# Designing a minibinder for a Saccharothrix immunity protein

The target is immunity protein 35 of a polymorphic toxin system, from Saccharothrix coeruleofusca.

Target sequence, possibly a single domain: MTEPTHDPDQNLTRVLTRLAQDTAPRLFAIATYDTDTENDTIAAWGLAFPEHAYAVSTDSAFQIHTDTPQGALRHFDDGDTAPRLVWLPDNTATPTR

Starting binder: SSREKTTLYFKDKNGKPVDAIIKTVDGVKTFYALPAGEKEFIEISKEELRELLEPNKPLVEFLDN

A model of the two together, with the target as the first chain:
């Protein structure tokens, strides 16, 4: 059964949701290996836009704005282990149906 | 040529906000800071940036690569 589209707020929300999906940045994490606990940890979260990227350290001590996610990654190299860039699924790339 | 720009937002040892910029043009880096309360970025040396970053270990190690 098809639901009627008579609510203008629901119609606007649908349009804005599609716009957000079409233009959303990609979500990524920066992971590091903690040799003391022998576990991977997440050092930062970030958003990758077409021409720049933004990352926030998980301890909230600093924020990075760079041209690429790889540019942000280098700021987490502590000399012991290399950090890794971890991409989360893109909503438009996730097959939910 | 290659051109890259990184902007860092952090707090200094006194808890005051500082912005820093690292520009790389064909492998040559230049450094800028906007100290707390100032209105314009000034060019600084690598060592001056290292001192500003010190509370933030990962950023200090980046400068040394």
């Amino acid at each position: 059964m098809t639901e009627p589209t008579h609510d203008p707020d629901q119609n606007l929300t649908r349009v804005l949701t599609r716009l957000a999906q079409d233009t959303a940045p990609r979500l990524f994490a920066i992971a590091t290996y903690d040799t003391d606990t022998e576990n991977d940890t997440i050092a930062a979260w970030g958003l990758a836009f077409p021409e720049h990227a933004y990352a926030v350290s998980t301890d909230s001590a600093f924020q990075i704005h760079t041209d690429t996610p790889q540019g942000a990654l280098r700021h987490f190299d502590d000399g012991d282990t290399a950090p890794r860039l971890v991409w989360l699924p893109d909503n438009t790339a996730t097959p939910t149906r | 040529s290659s051109r890259e720009k990184t902007t860092l937002y952090f707090k200094d040892k006194n808890g005051k906000p500082v912005d820093a910029i690292i520009k790389t043009v064909d492998g040559v880096k230049t450094f800028y800071a906007l100290p707390a309360g100032e209105k314009e970025f000034i060019e600084i040396s690598k060592e001056e940036l290292r001192e500003l970053l010190e509370p933030n270990k990962p950023l200090v190690e980046f400068l040394d690569n």

Every structure and binding outcome described here is a computed prediction, not a measurement.

## Trial 1: E4Y

Binder E4, in the first strand, only grazes target D67 and R74. What happens if it becomes tyrosine?

Prediction: Binding is reduced. The model cannot place the variant confidently. Losing a negative charge near R74 may matter more than the light contact suggests.

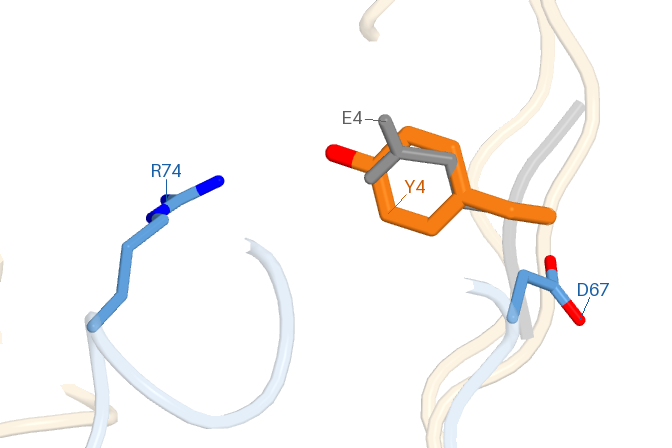
E4Y laid onto the earlier pose near target D67 and R74, with the old side chain gray, the new one orange and target residues blue. Each close-up shows one of several predicted models, with close polar atoms joined by dashes; the description keeps to bonds found in a majority of the models.

## Trial 2: L8V

Binder L8, on the same strand, rests against target I64 and H75. How does valine compare?

Prediction: The variant is less likely to bind, by the model, and has no reliable pose. Valine is hydrophobic too, but probably too short to fill this space.

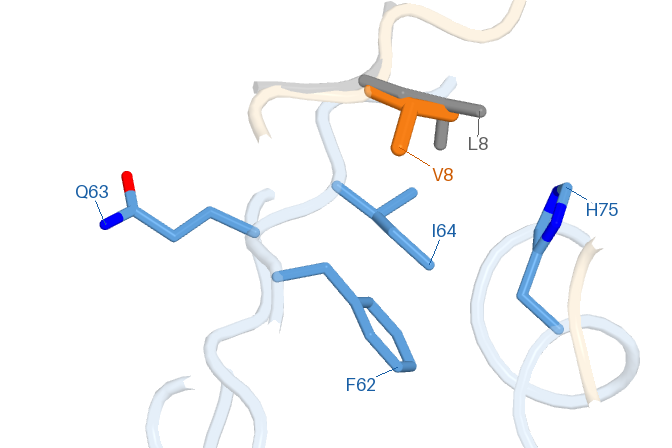
L8V beside target F62, Q63, I64 and H75.

## Trial 3: E4S/K29L

Binder E4 brushes target D67 and R74, while binder K29 holds a positive charge near that same arginine. What does removing both charges do?

Prediction: The pair is predicted to weaken binding, and the pose becomes uncertain. Any relief from repulsion may be outweighed by losing the glutamate, though the effects cannot be separated.

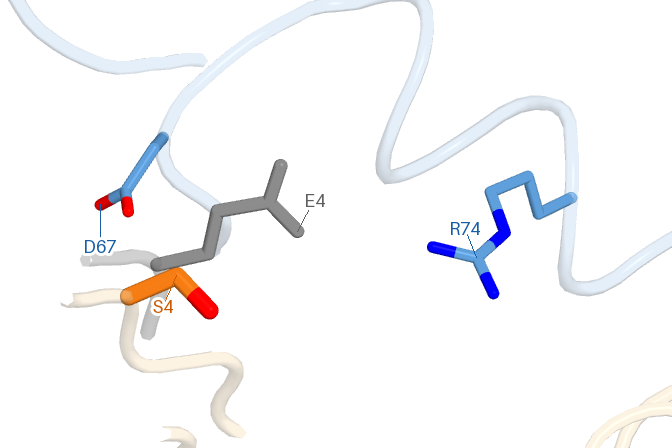
E4S near target D67 and R74.

## Trial 4: N56Y/P58S

Binder N56, in a loop, and P58, in the second helix, both lean on target F62. How do tyrosine and serine fare?

Prediction: Binding is improved, and both edits are kept. Y56 covers target A61 and F62. S58 hydrogen-bonds to the backbone of target H75 and contacts F76, while binder T6 gains a hydrogen bond to H75. Broader packing, the added bonds or both could be responsible.

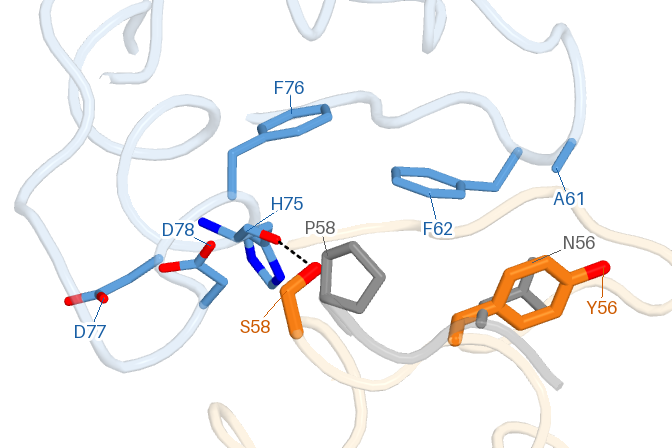
N56Y/P58S with target A61, F62, H75 and F76.

## Trial 5: L59M

Binder L59 sits against target F62 and H75. What changes with the longer, more flexible methionine?

Prediction: The model rates this variant less likely to bind than the best design so far. M59 also reaches target F76, and binder L8 and L53 now meet target F62, but binder T6 loses its hydrogen bond to H75. Extra contact does not necessarily mean a better fit.

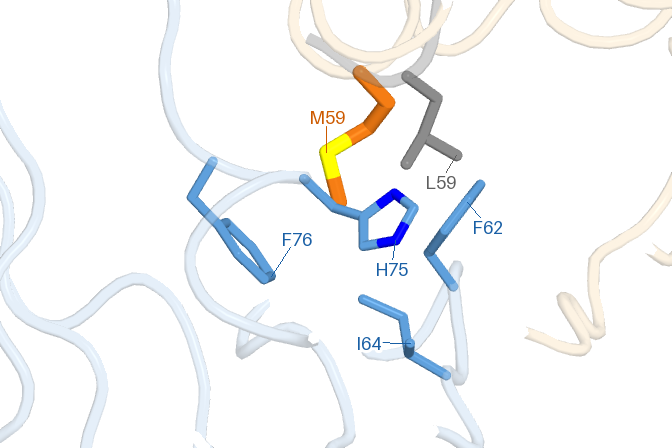
L59M among target F62, I64, H75 and F76.

## Trial 6: Y56N/L59F

Binder Y56 covers target A61 and F62, and binder L59 touches target F62 and H75. What if the asparagine returns and the leucine becomes aromatic?

Prediction: Binding is sharply reduced, with no dependable pose. Phenylalanine may fit poorly in leucine's space, but the tyrosine's packing is given up at the same time.

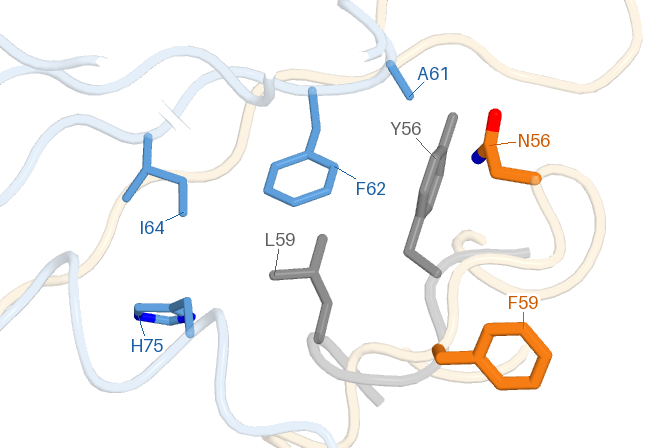
Y56N/L59F laid onto the earlier pose beside target A61, F62, I64 and H75.

## Trial 7: F62Y

The binder has its own F62, which lies against target R74 and H75. What does adding a hydroxyl do?

Prediction: This edit is predicted to strengthen binding and carries forward. Y62 touches the same two residues, so the contacts do not explain the gain. A ring with a polar tip may simply suit these polar neighbors.

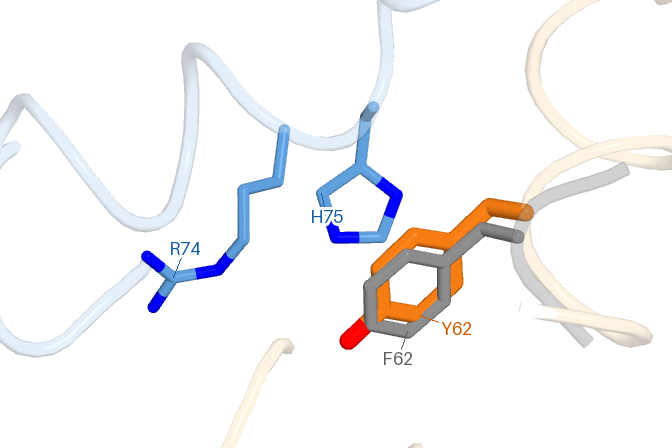
Binder edit F62Y beside target R74 and H75.

## Trial 8: Y56H

Binder Y56 rests on target A61 and F62. How does histidine's ring compare?

Prediction: Binding is reduced. H56 keeps both contacts, but the hydrogen bond from binder T6 to target H75 disappears. The smaller, more polar ring probably covers this hydrophobic patch less well.

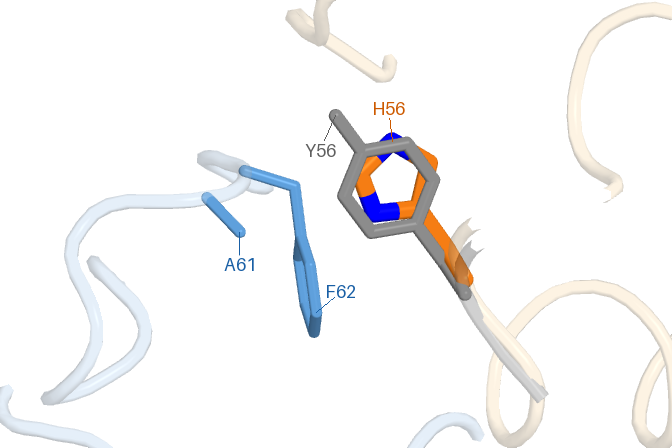
Y56H next to target A61 and F62.

## Trial 9: E4M/K11H

In the best design so far, binder E4 forms a salt bridge with target R74, and binder K11 has no lasting target contact. What do methionine and histidine bring?

Prediction: The variant is much less likely to bind, by the model. M4 only skims target T66, D67 and R74, and H11 grazes A61. Binder T6 switches its hydrogen bond from target H75 to T66. The lost salt bridge is a plausible cause, though K11H may contribute.

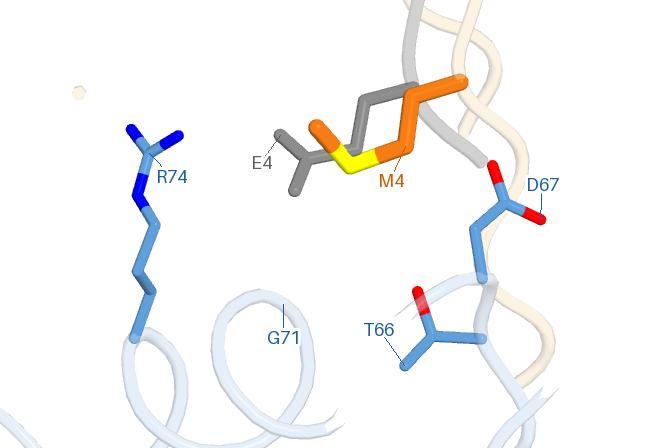
E4M near target T66, D67 and R74.

## Trial 10: K5V/Y62L

Binder K5 lightly touches target H65, T66 and D67, and binder Y62 lies against R74 and H75. What if both become aliphatic?

Prediction: These edits are predicted to weaken binding greatly, leaving no trustworthy pose. They remove a flat ring beside R74 and a positive charge near D67, and either loss could matter.

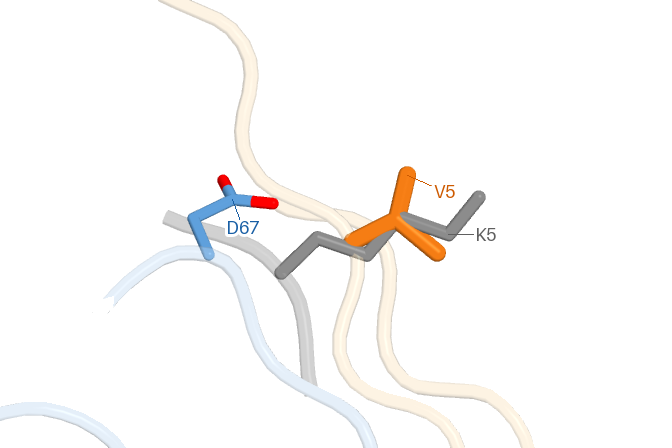
K5V near target D67.

## Trial 11: E61Y

Binder E61, in the second helix, makes slight contact with target D77 and D78. What happens with tyrosine here?

Prediction: The design is more likely to bind, by the model, and the edit stays. Y61 lies along target D77, D78 and G79. Binder K57 now contacts D78 and forms a salt bridge with D80. The swap probably eases repulsion from this acidic loop while adding packing surface.

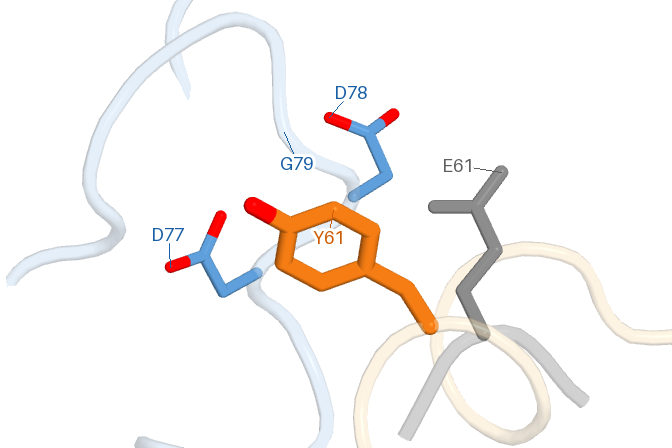
E61Y alongside target D77, D78 and G79.

## Trial 12: T6S/V60A

Binder T6 contacts target T66 and H75, hydrogen-bonding to the histidine, while binder V60 has no consistent target contact. What comes of trimming both?

Prediction: Binding is improved, so both edits are retained. S6 keeps the bond and packing with H75, and A60 stays off the target. Binder L8 gains contact with H75, while binder K57 loses its packing against D78. Serine may let the strand settle better, but neither edit is tested alone.

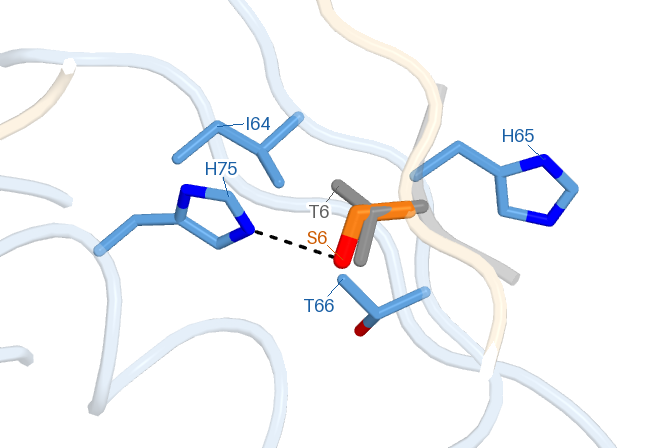
T6S with target I64, H65, T66 and H75.

## Trial 13: S58E/L59V

Binder S58 bonds to the backbone of target H75 and touches F76, and binder L59 meets target F62 and H75. How do glutamate and valine perform?

Prediction: The model expects weaker binding. E58 loses the hydrogen bond and merely brushes target F62, H75 and D77, while V59 reaches only target F62. Both loosen the hold on H75, and glutamate may also be repelled by the acidic loop.

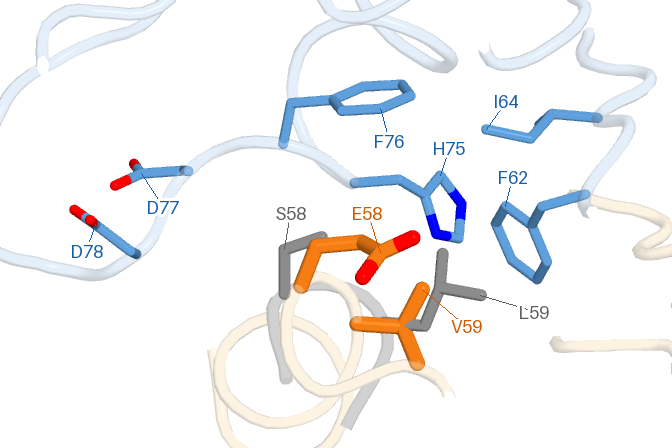
S58E/L59V near target F62, H75, F76 and D77.

## Trial 14: T7N/Y62T

Binder T7 pairs backbone to backbone with target H65, and binder Y62 rests on R74 and H75. What follows from asparagine and threonine?

Prediction: Binding is reduced. N7 preserves the backbone pairing. T62 touches and hydrogen-bonds to target H75, and binder S58 picks up D78, but position 62 no longer packs against R74. Losing the ring is the likelier cause, although it is not isolated.

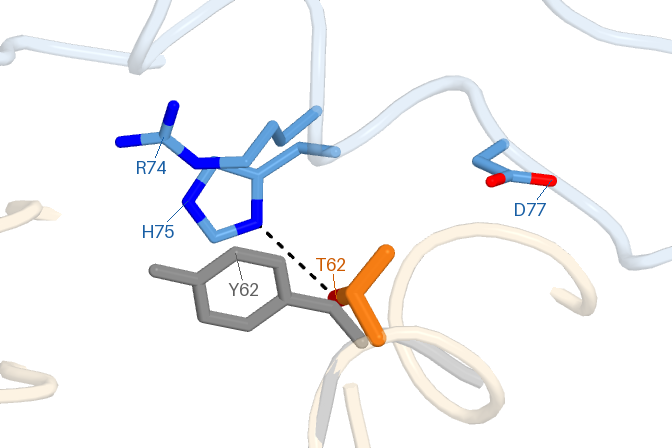
Y62T beside target R74, H75 and D77.

## Trial 15: F10I

Binder F10 has only glancing contact with target A61 and F62. What difference does isoleucine make?

Prediction: Binding is essentially unchanged, and F10 stays. I10 grazes target F62, binder Y9 gains contact with H65, and binder L8 loses contact with H75. This position seems to contribute little directly.

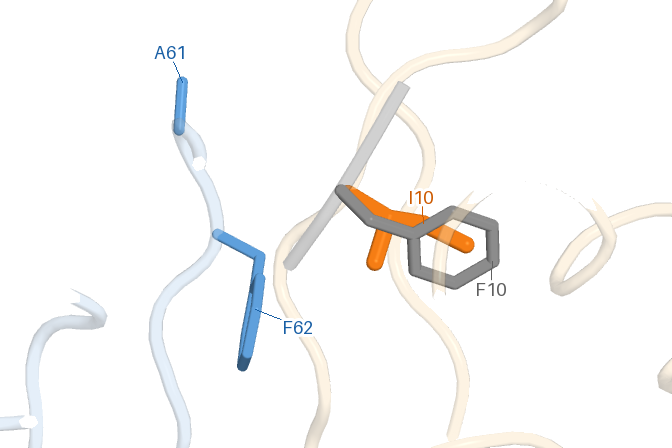
F10I near target A61 and F62.

## Trial 16: E4Y/S6V

Binder E4 makes its salt bridge with target R74, and binder S6 hydrogen-bonds to H75. What do tyrosine and valine do in their place?

Prediction: The variant is far less likely to bind, by the model, which finds no convincing pose. Tyrosine lacks the charge and valine lacks the hydroxyl, so two polar anchors are probably lost together.

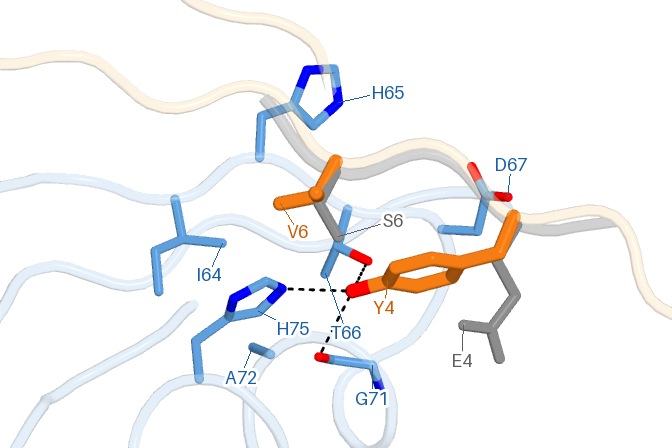
E4Y/S6V with target T66, D67 and H75.

## Trial 17: L8H/K11L

Binder L8 nestles against target I64 and H75, while binder K11 just reaches A61. How do histidine and leucine fare?

Prediction: Binding is greatly reduced, and the pose is unresolved. A polar ring probably suits the space beside I64 poorly, though K11L may share responsibility.

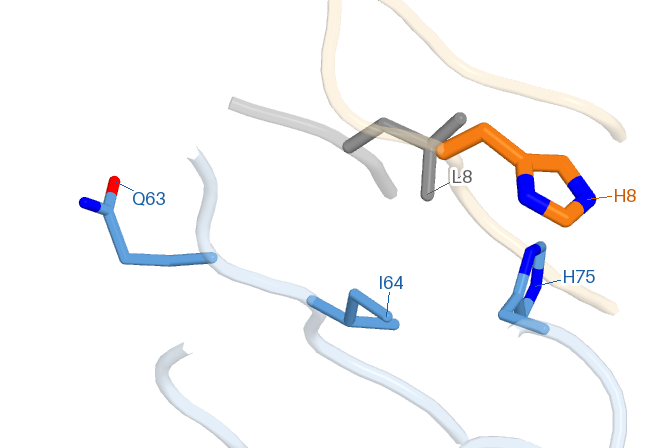
L8H laid onto the earlier pose near target Q63, I64 and H75.

## The final design

The best design overall comes from trial 12 and carries T6S/N56Y/P58S/V60A/E61Y/F62Y. It is predicted to bind far better than the start, with a confidently modelled interface.

Final binder: SSREKSTLYFKDKNGKPVDAIIKTVDGVKTFYALPAGEKEFIEISKEELRELLEPYKSLAYYLDN

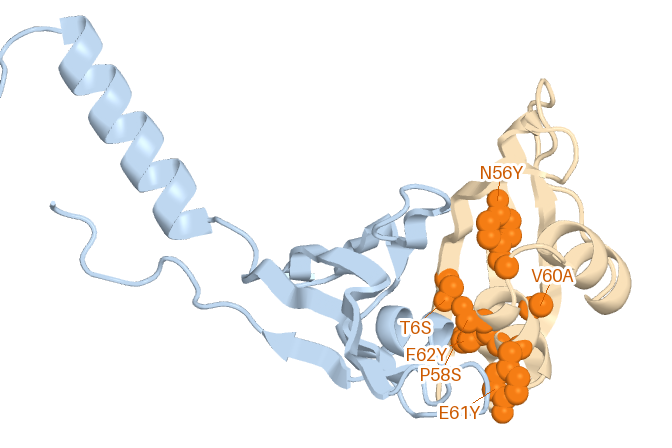
The final complex, with the target pale blue, the binder pale orange and the side chains that differ from the start as orange spheres.

## What this target wants

The predictions favor a binder that lays a strand alongside the target's strand and sets a helix against its R74–G79 stretch. Binder T7 and Y9 pair with the backbones of target H65 and Q63, and binder K5 adds a backbone hydrogen bond to D67.

Target H75 is the hub. The model favors small hydroxyl side chains at binder positions 6 and 58 to hydrogen-bond with it, although both serines arrived with another edit. It prefers leucine at 8 and 59, packing against H75 and against target I64 and F62, respectively.

Around this center, the predictions favor tyrosines at binder position 56 over target F62, at 61 along D77–G79, and at 62 against R74 and H75. Glutamate at binder position 4 complements R74.

They argue against removing that glutamate, replacing either leucine, giving up the ring at binder position 62, or placing negative charge beside the target's acidic loop.